Scientist: The target is the EcoEI R protein C-terminal domain-containing protein from a Bacillota bacterium.

Target sequence: MIHLAREDVLRGLERFRSIAKQDFLASNLTGNPDFWAAQAAARREQYDRLIEAIQESGVSGAVEQAIEWYNELPPLHEEPEFGKPDARGKKQALEVFFKAVGIDRRTIRDARDQKAARM

Starting minibinder: SEPMYKALIAAYSNRIEDAAEAYGDKLKDIMREFRRIKRRYAGDSREKARRLEELYRRMLRRLQ

Modelled complex:
Amino acid sequence: MIHLAREDVLRGLERFRSIAKQDFLASNLTGNPDFWAAQAAARREQYDRLIEAIQESGVSGAVEQAIEWYNELPPLHEEPEFGKPDARGKKQALEVFFKAVGIDRRTIRDARDQKAARM
Amino acid sequence: SEPMYKALIAAYSNRIEDAAEAYGDKLKDIMREFRRIKRRYAGDSREKARRLEELYRRMLRRLQ
Repeated sequence: MIHLAREDVLRGLERFRSIAKQDFLASNLTGNPDFWAAQAAARREQYDRLIEAIQESGVSGAVEQAIEWYNELPPLHEEPEFGKPDARGKKQALEVFFKAVGIDRRTIRDARDQKAARM
Repeated sequence: SEPMYKALIAAYSNRIEDAAEAYGDKLKDIMREFRRIKRRYAGDSREKARRLEELYRRMLRRLQ
């Protein structure tokens, strides 16, 4: 069981949100501003949702919610290079969160398999 | 903590890699240093995270 203080996780999420804000502000300097802005905005919004989830249900509850959000994402491996920036940003934020709380890809896959079996 | 340092490494690495894709040649020296940090500090997550944060901030100043 991974134990991180709620405040340490919240502080990390604030840092990740700040990074996303700076990427959003820099997006107009790219060759595809709309894509990069949408991707960064989606990361920022996802970090806000994670902060709210921790405030409502603690870190453990936020992890369960994050796994559900991650499993709802559309498949992205077949998307064109600049397709679905919102989904890409959401995925990026959730994967960073999983690393911050010490959740690896195997744990995420096992949760998806268990959810699929219940459906 | 170790998981938090690994998360910071991922967050900064993803941003630097995306920026390299978006800005091309403007960031060649940034990308050279990025690859060097990943090699040199592979076993020290705290120092790696610190150096990648510094590199990220330098990248943003360059893009301003």

All structures and outcomes here are computed by a prediction model, so real binding may differ.

What happens with Met4→Ser, Arg15→Ala and Tyr23→Phe in the binder's first helix?

Colleague: Predicted affinity decreases, and the binder has no reliable placement. In the parent, Met4 rests against target Gly12, Phe16 and Ala100, Arg15 forms a salt bridge with target Asp23, and Tyr23 meets target Leu29 and Thr30. No single edit can be blamed.

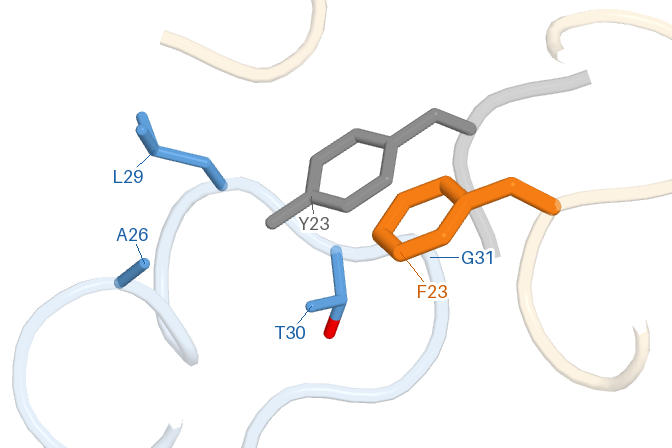
Tyr23→Phe near target Leu29 and Thr30, with the old side chain gray, the new one orange and target residues blue. Dashes in these pictures mark polar contacts in a single prediction; the description keeps to bonds found in a majority of the models.

Scientist: And Met4→Arg, Leu8→Ala and Ala22→Val?

Colleague: This design is predicted to bind worse, with an uncertain pose. The parent's Met4 and Leu8 both cover target Phe16, and Ala22 touches target Trp36. Adding charge and removing bulk around Phe16 may hurt, but the effects are inseparable.

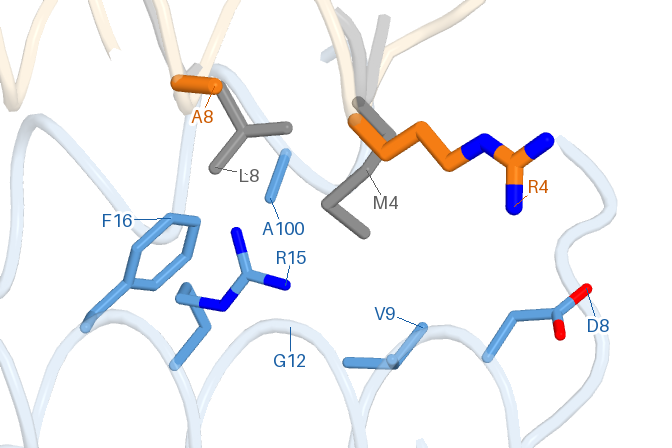
Met4→Arg and Leu8→Ala, overlaid on the parent's pose, near target Gly12, Arg15 and Phe16.

Scientist: What about Arg15→Gln alone?

Colleague: Predicted binding is essentially unchanged. Glutamine replaces the salt bridge to target Asp23 with a hydrogen bond and loses contact with target Ile19. It also removes a positive charge beside target Arg43, which may compensate. The parent stays.

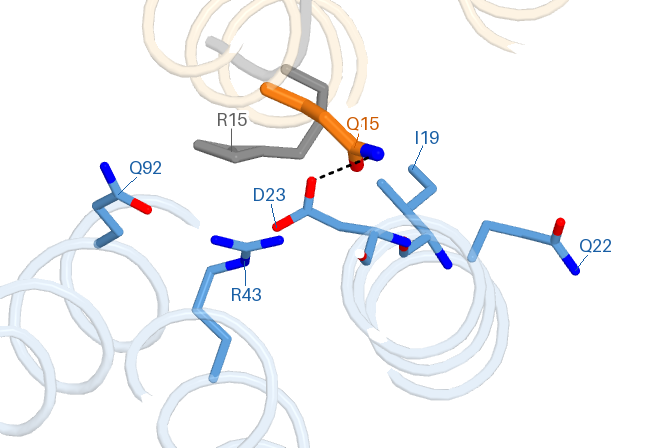
Arg15→Gln with target Ile19, Asp23 and Arg43.

Scientist: Lys48→Gln, in the third helix?

Colleague: Predicted affinity increases greatly, making this the parent. Neither side chain steadily touches the target. Elsewhere, binder Asn14 and Asp18 reach target Gln92 and Glu21 meets target Trp36, while binder Tyr56 loses hydrogen bonds. The effect seems indirect, and the contacts don't reveal its cause.

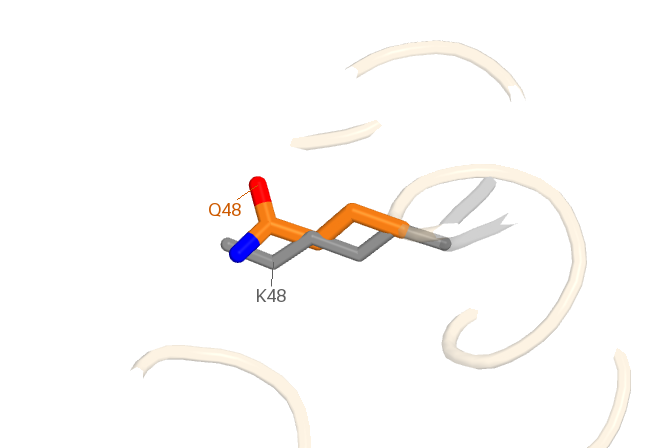
Lys48→Gln, with no target residue close enough to draw.

Scientist: Back in the first helix, Asn14→Ile?

Colleague: That is computed to be strongly unfavorable. Both residues lie against target Gln92, but binder Arg15 loses its hydrogen bond there, and Glu21 leaves target Trp36, despite new bonds elsewhere. A branched hydrocarbon may disturb this polar patch.

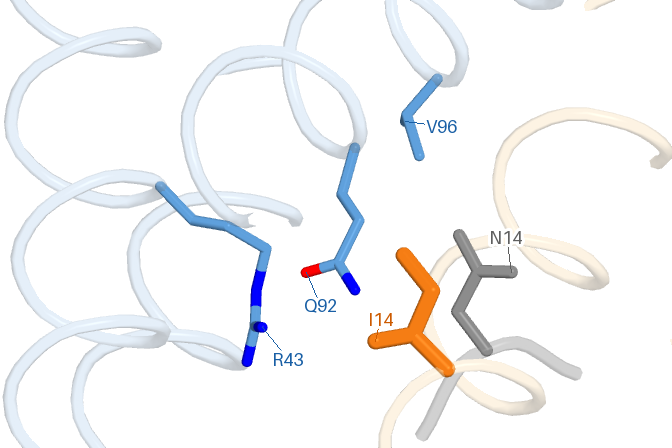
Asn14→Ile with target Arg43, Gln92 and Val96.

Scientist: How does Ala10→Leu fare?

Colleague: It is predicted to bind better and is carried forward. Alanine reaches only target Lys99, whereas leucine extends to Glu95 and Val96. It probably buries more nonpolar surface, including the carbon stems of those charged side chains.

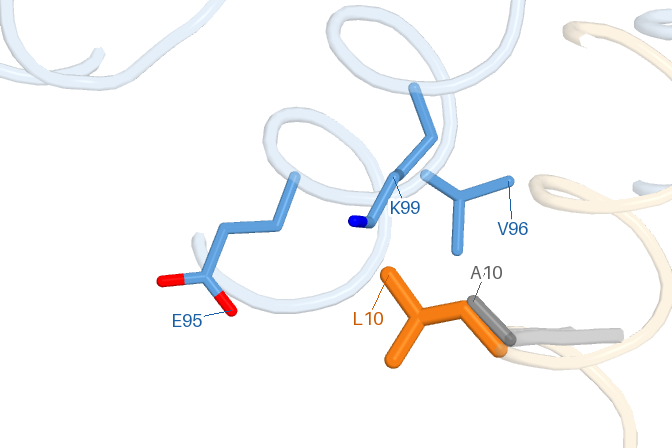
Ala10→Leu with target Glu95, Val96 and Lys99.

Scientist: And Asp18→Asn?

Colleague: Predicted binding is sharply reduced. Aspartate hydrogen-bonds to target Gln39 and Gln92, while asparagine here just leans on target Trp36. Losing those bonds likely explains the drop.

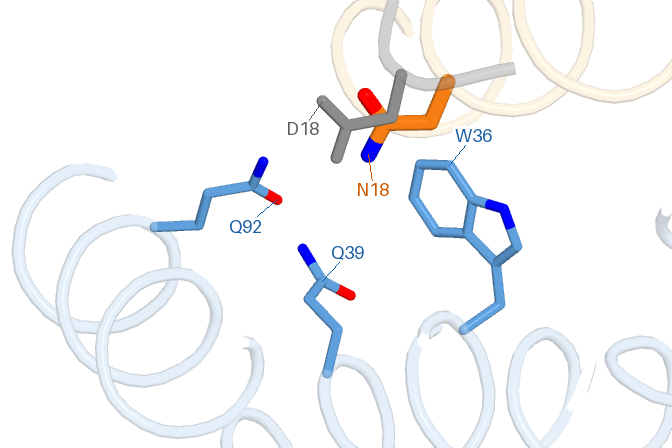
Asp18→Asn with target Trp36, Gln39 and Gln92.

Scientist: What does Arg15→Ser do?

Colleague: Predicted affinity increases, giving a new parent. Serine gives up arginine's salt bridge and its bonds to target Gln39 and Gln92, but hydrogen-bonds to target Asp23 without repelling target Arg43. Binder Asp18 and Glu21 gain salt bridges to target Arg88. Since glutamine made no difference earlier, small size may matter as well as neutrality.

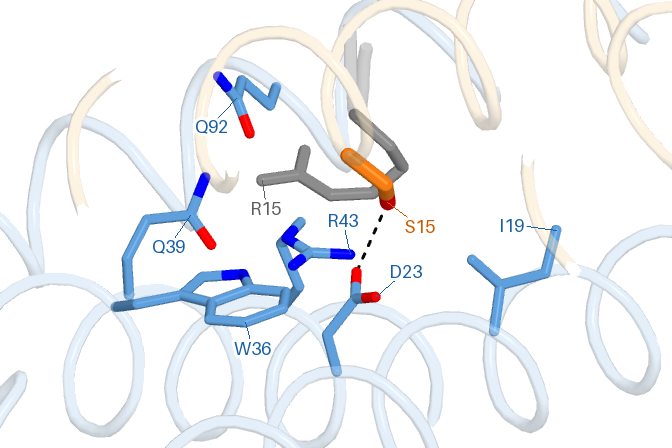
Arg15→Ser with target Asp23, Gln39, Arg43 and Gln92.

Scientist: Met4→Leu, Ser15→Trp and Ala19→Arg together?

Colleague: The design is far inferior by the score, with no dependable pose. The edits alter Met4's fit against target Phe16, remove the hydroxyl bonded to target Asp23, and put a long charged chain where alanine meets target Trp36. Crowding is plausible, though no edit is isolated.

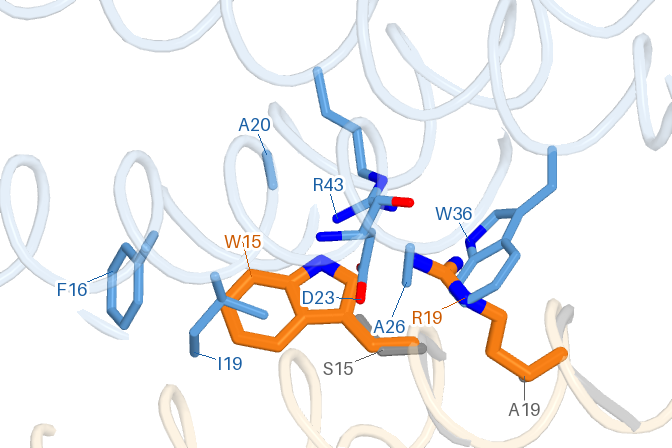
Ser15→Trp and Ala19→Arg, overlaid on the parent's pose, near target Asp23, Trp36 and Arg43.

Scientist: What about Asp18→Asn now that the parent has Ser15?

Colleague: It is predicted to bind worse. Asparagine keeps the hydrogen bonds to target Gln39 and Gln92 this time, but cannot form a salt bridge with target Arg88, and binder Glu21 loses its bridge too. The negative charge appears useful in this parent.

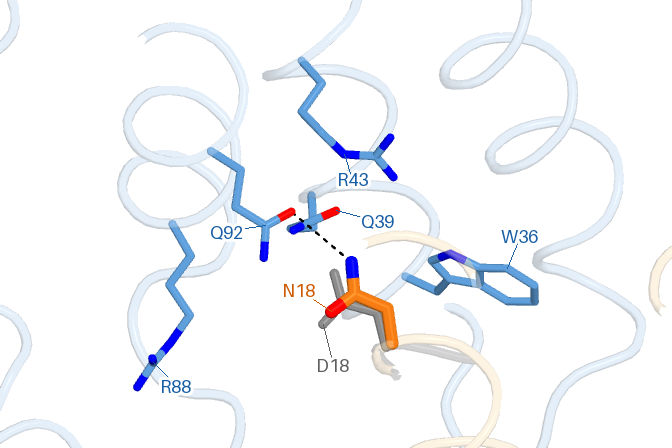
Asp18→Asn with target Gln39, Arg88 and Gln92.

Scientist: Ala19→Ser?

Colleague: Predicted affinity holds about level, so alanine stays. Its contact with target Trp36 disappears with serine, suggesting that this touch contributes little.

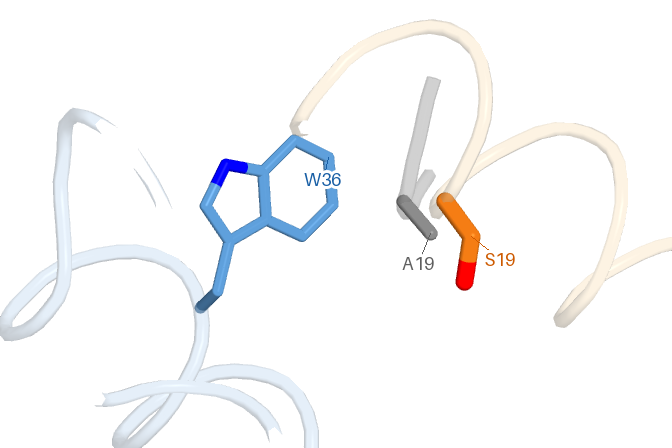
Ala19→Ser beside target Trp36.

Scientist: And Pro3→Leu, Asp18→Asn and Tyr23→Leu?

Colleague: Predicted binding is improved, and all three enter the parent. Leu3 settles against target Gly102, which proline only grazes. Leu23 trades tyrosine's hydrogen bond to the backbone of target Ala26 for packing against target Thr30 and Trp36. Asn18 keeps its glutamine partners but loses the salt bridge, while binder Ser15 gains a bond to target Arg43. Asn18 alone is unfavorable, so the leucines may outweigh it, but neither is tested separately.

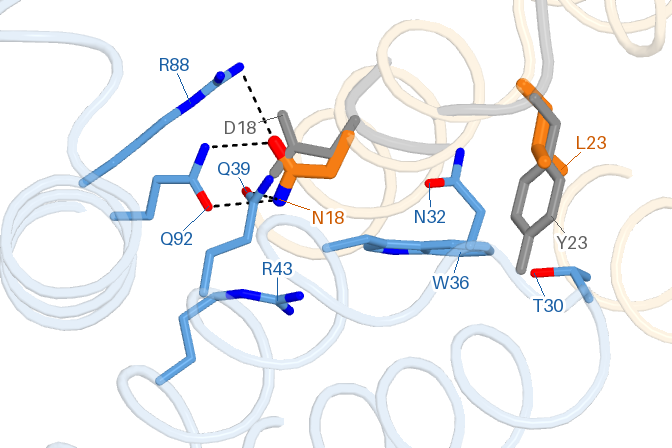
Asp18→Asn and Tyr23→Leu with target Thr30, Trp36, Gln39 and Gln92.

Scientist: How about Ala22→Asp?

Colleague: Predicted affinity decreases. Alanine nestles against target Phe35 and Trp36, whereas aspartate hydrogen-bonds to target Gly31 and Asn32. Binder Ser15 and Asn18 lose their bonds to target Arg43 and Gln39. A charge seems poorly suited to this aromatic patch.

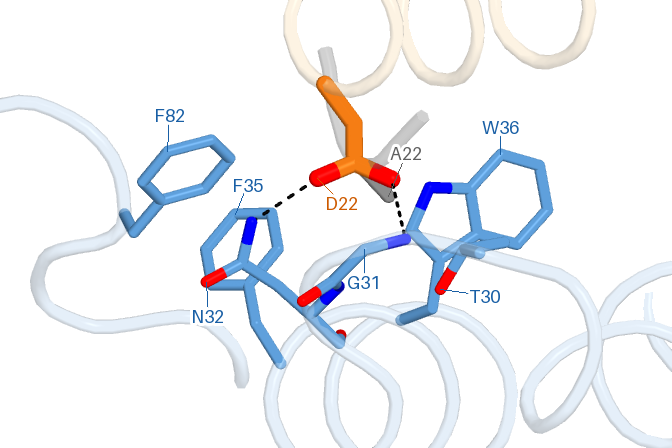
Ala22→Asp with target Gly31, Asn32, Phe35 and Trp36.

Scientist: Met4→Tyr, Ala11→Tyr and Ala19→Ile?

Colleague: These are computed to be highly unfavorable, leaving the pose unresolved. The parent's Met4 and Ala11 sit against target Phe16, and Ala19 against target Trp36. Larger side chains may not fit, with Ala11's space between target Phe16 and Val96 one suspect.

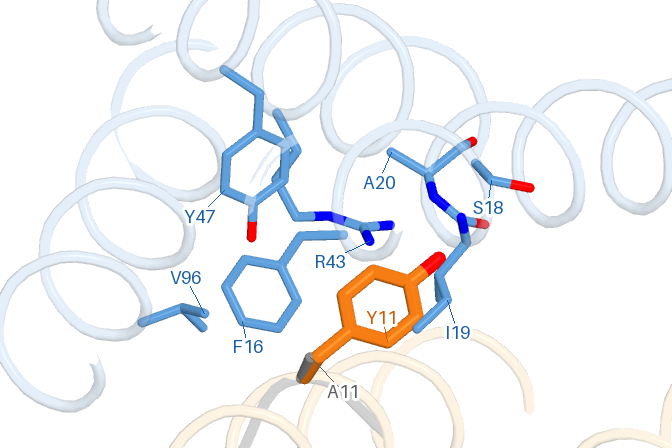
Ala11→Tyr, overlaid on the parent's pose, near target Phe16, Ile19 and Val96.

Scientist: What happens with Ala7→Ser?

Colleague: Predicted binding is about the same, and the parent is retained. Serine keeps alanine's contacts with target Phe16, Lys99 and Ala100, though binder Met4 slips off Ala100. A small hydroxyl seems tolerated.

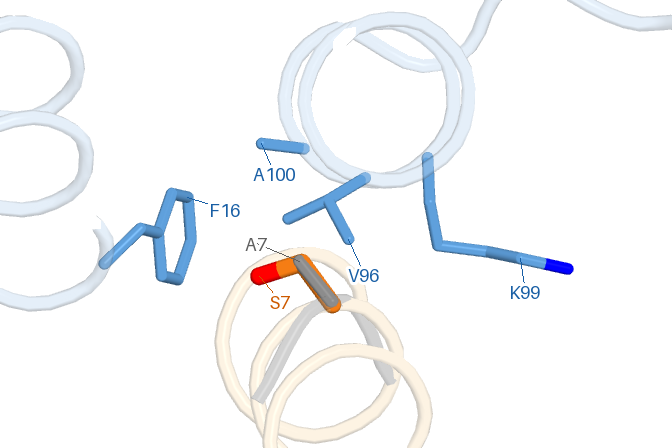
Ala7→Ser with target Phe16, Lys99 and Ala100.

Scientist: Glu21→Tyr?

Colleague: The score ranks it level with the parent, so it isn't adopted. Glutamate touches target Phe35 and forms a salt bridge with Arg88. Tyrosine instead hydrogen-bonds to target Glu79 and rests on Pro80, apparently an even trade.

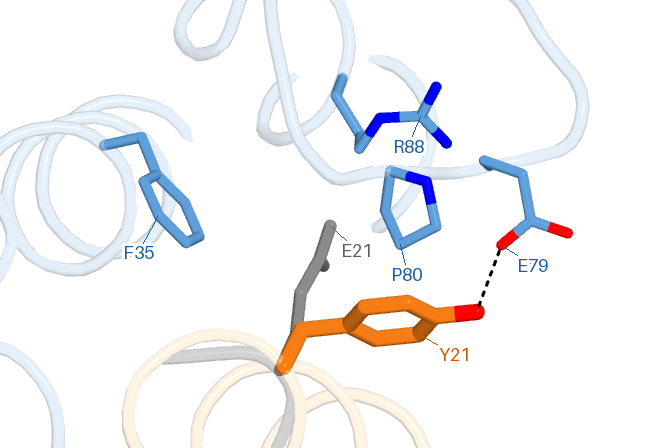
Glu21→Tyr with target Phe35, Glu79, Pro80 and Arg88.

Scientist: And Leu23→Asn?

Colleague: It is predicted to bind worse. Asparagine keeps target Thr30 and bonds to the backbone of Gly31, but loses Trp36. Binder Ala11 also leaves target Phe16, and Ser15 loses its bond to target Arg43. Leucine's nonpolar packing is probably worth more than the new bond.

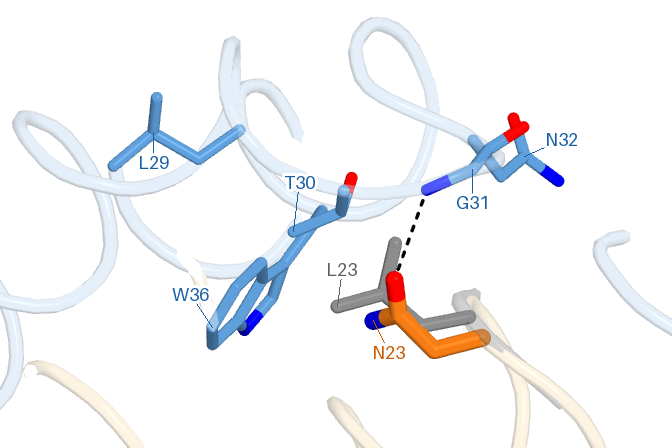
Leu23→Asn with target Thr30, Gly31 and Trp36.

Scientist: Which design comes out on top?

Colleague: The one carrying Pro3→Leu, Ala10→Leu, Arg15→Ser, Asp18→Asn, Tyr23→Leu and Lys48→Gln. It is predicted to bind far better than the start, with a confidently modelled interface.

Its sequence: SELMYKALILAYSNSIENAAEALGDKLKDIMREFRRIKRRYAGDSREQARRLEELYRRMLRRLQ

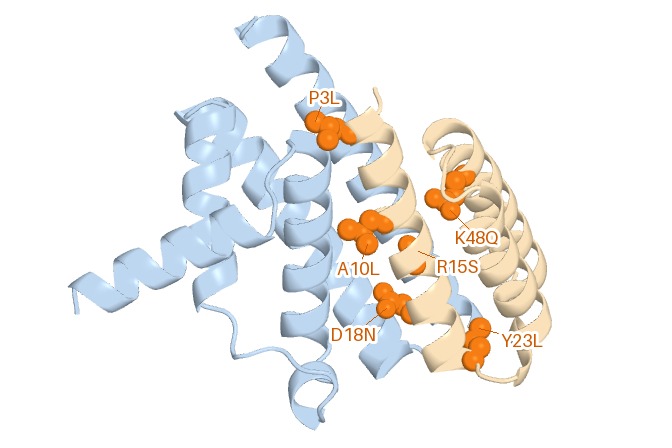
The final complex, with the target pale blue, the binder pale orange and side chains differing from the start as orange spheres.

Scientist: So what does this target want from a binder?

Colleague: The predictions favor a first helix with nonpolar ends and a polar middle. Binder Met4, Leu8 and small residues at 7 and 11 cover target Phe16, while Leu10 reaches target Val96. In the middle, they favor Asn14 beside target Gln92, a small neutral serine at 15 between target Asp23 and Arg43, and hydrogen bonds from 18 to target Gln39 and Gln92. Aspartate outperforms asparagine there in direct comparisons. Farther along, binder Ala22 and Leu23 pack against target Trp36.

In the third helix, binder Glu53 pairs with target Arg15, and Tyr56 bonds to target Asp23. Glutamine is favored over lysine at binder position 48, for unclear reasons.

The predictions disfavor isoleucine at binder position 14, aspartate at 22 and asparagine at 23. Replacing Met4 or adding bulk at 11, 15 or 19 also looks risky, though that evidence comes only from combined edits.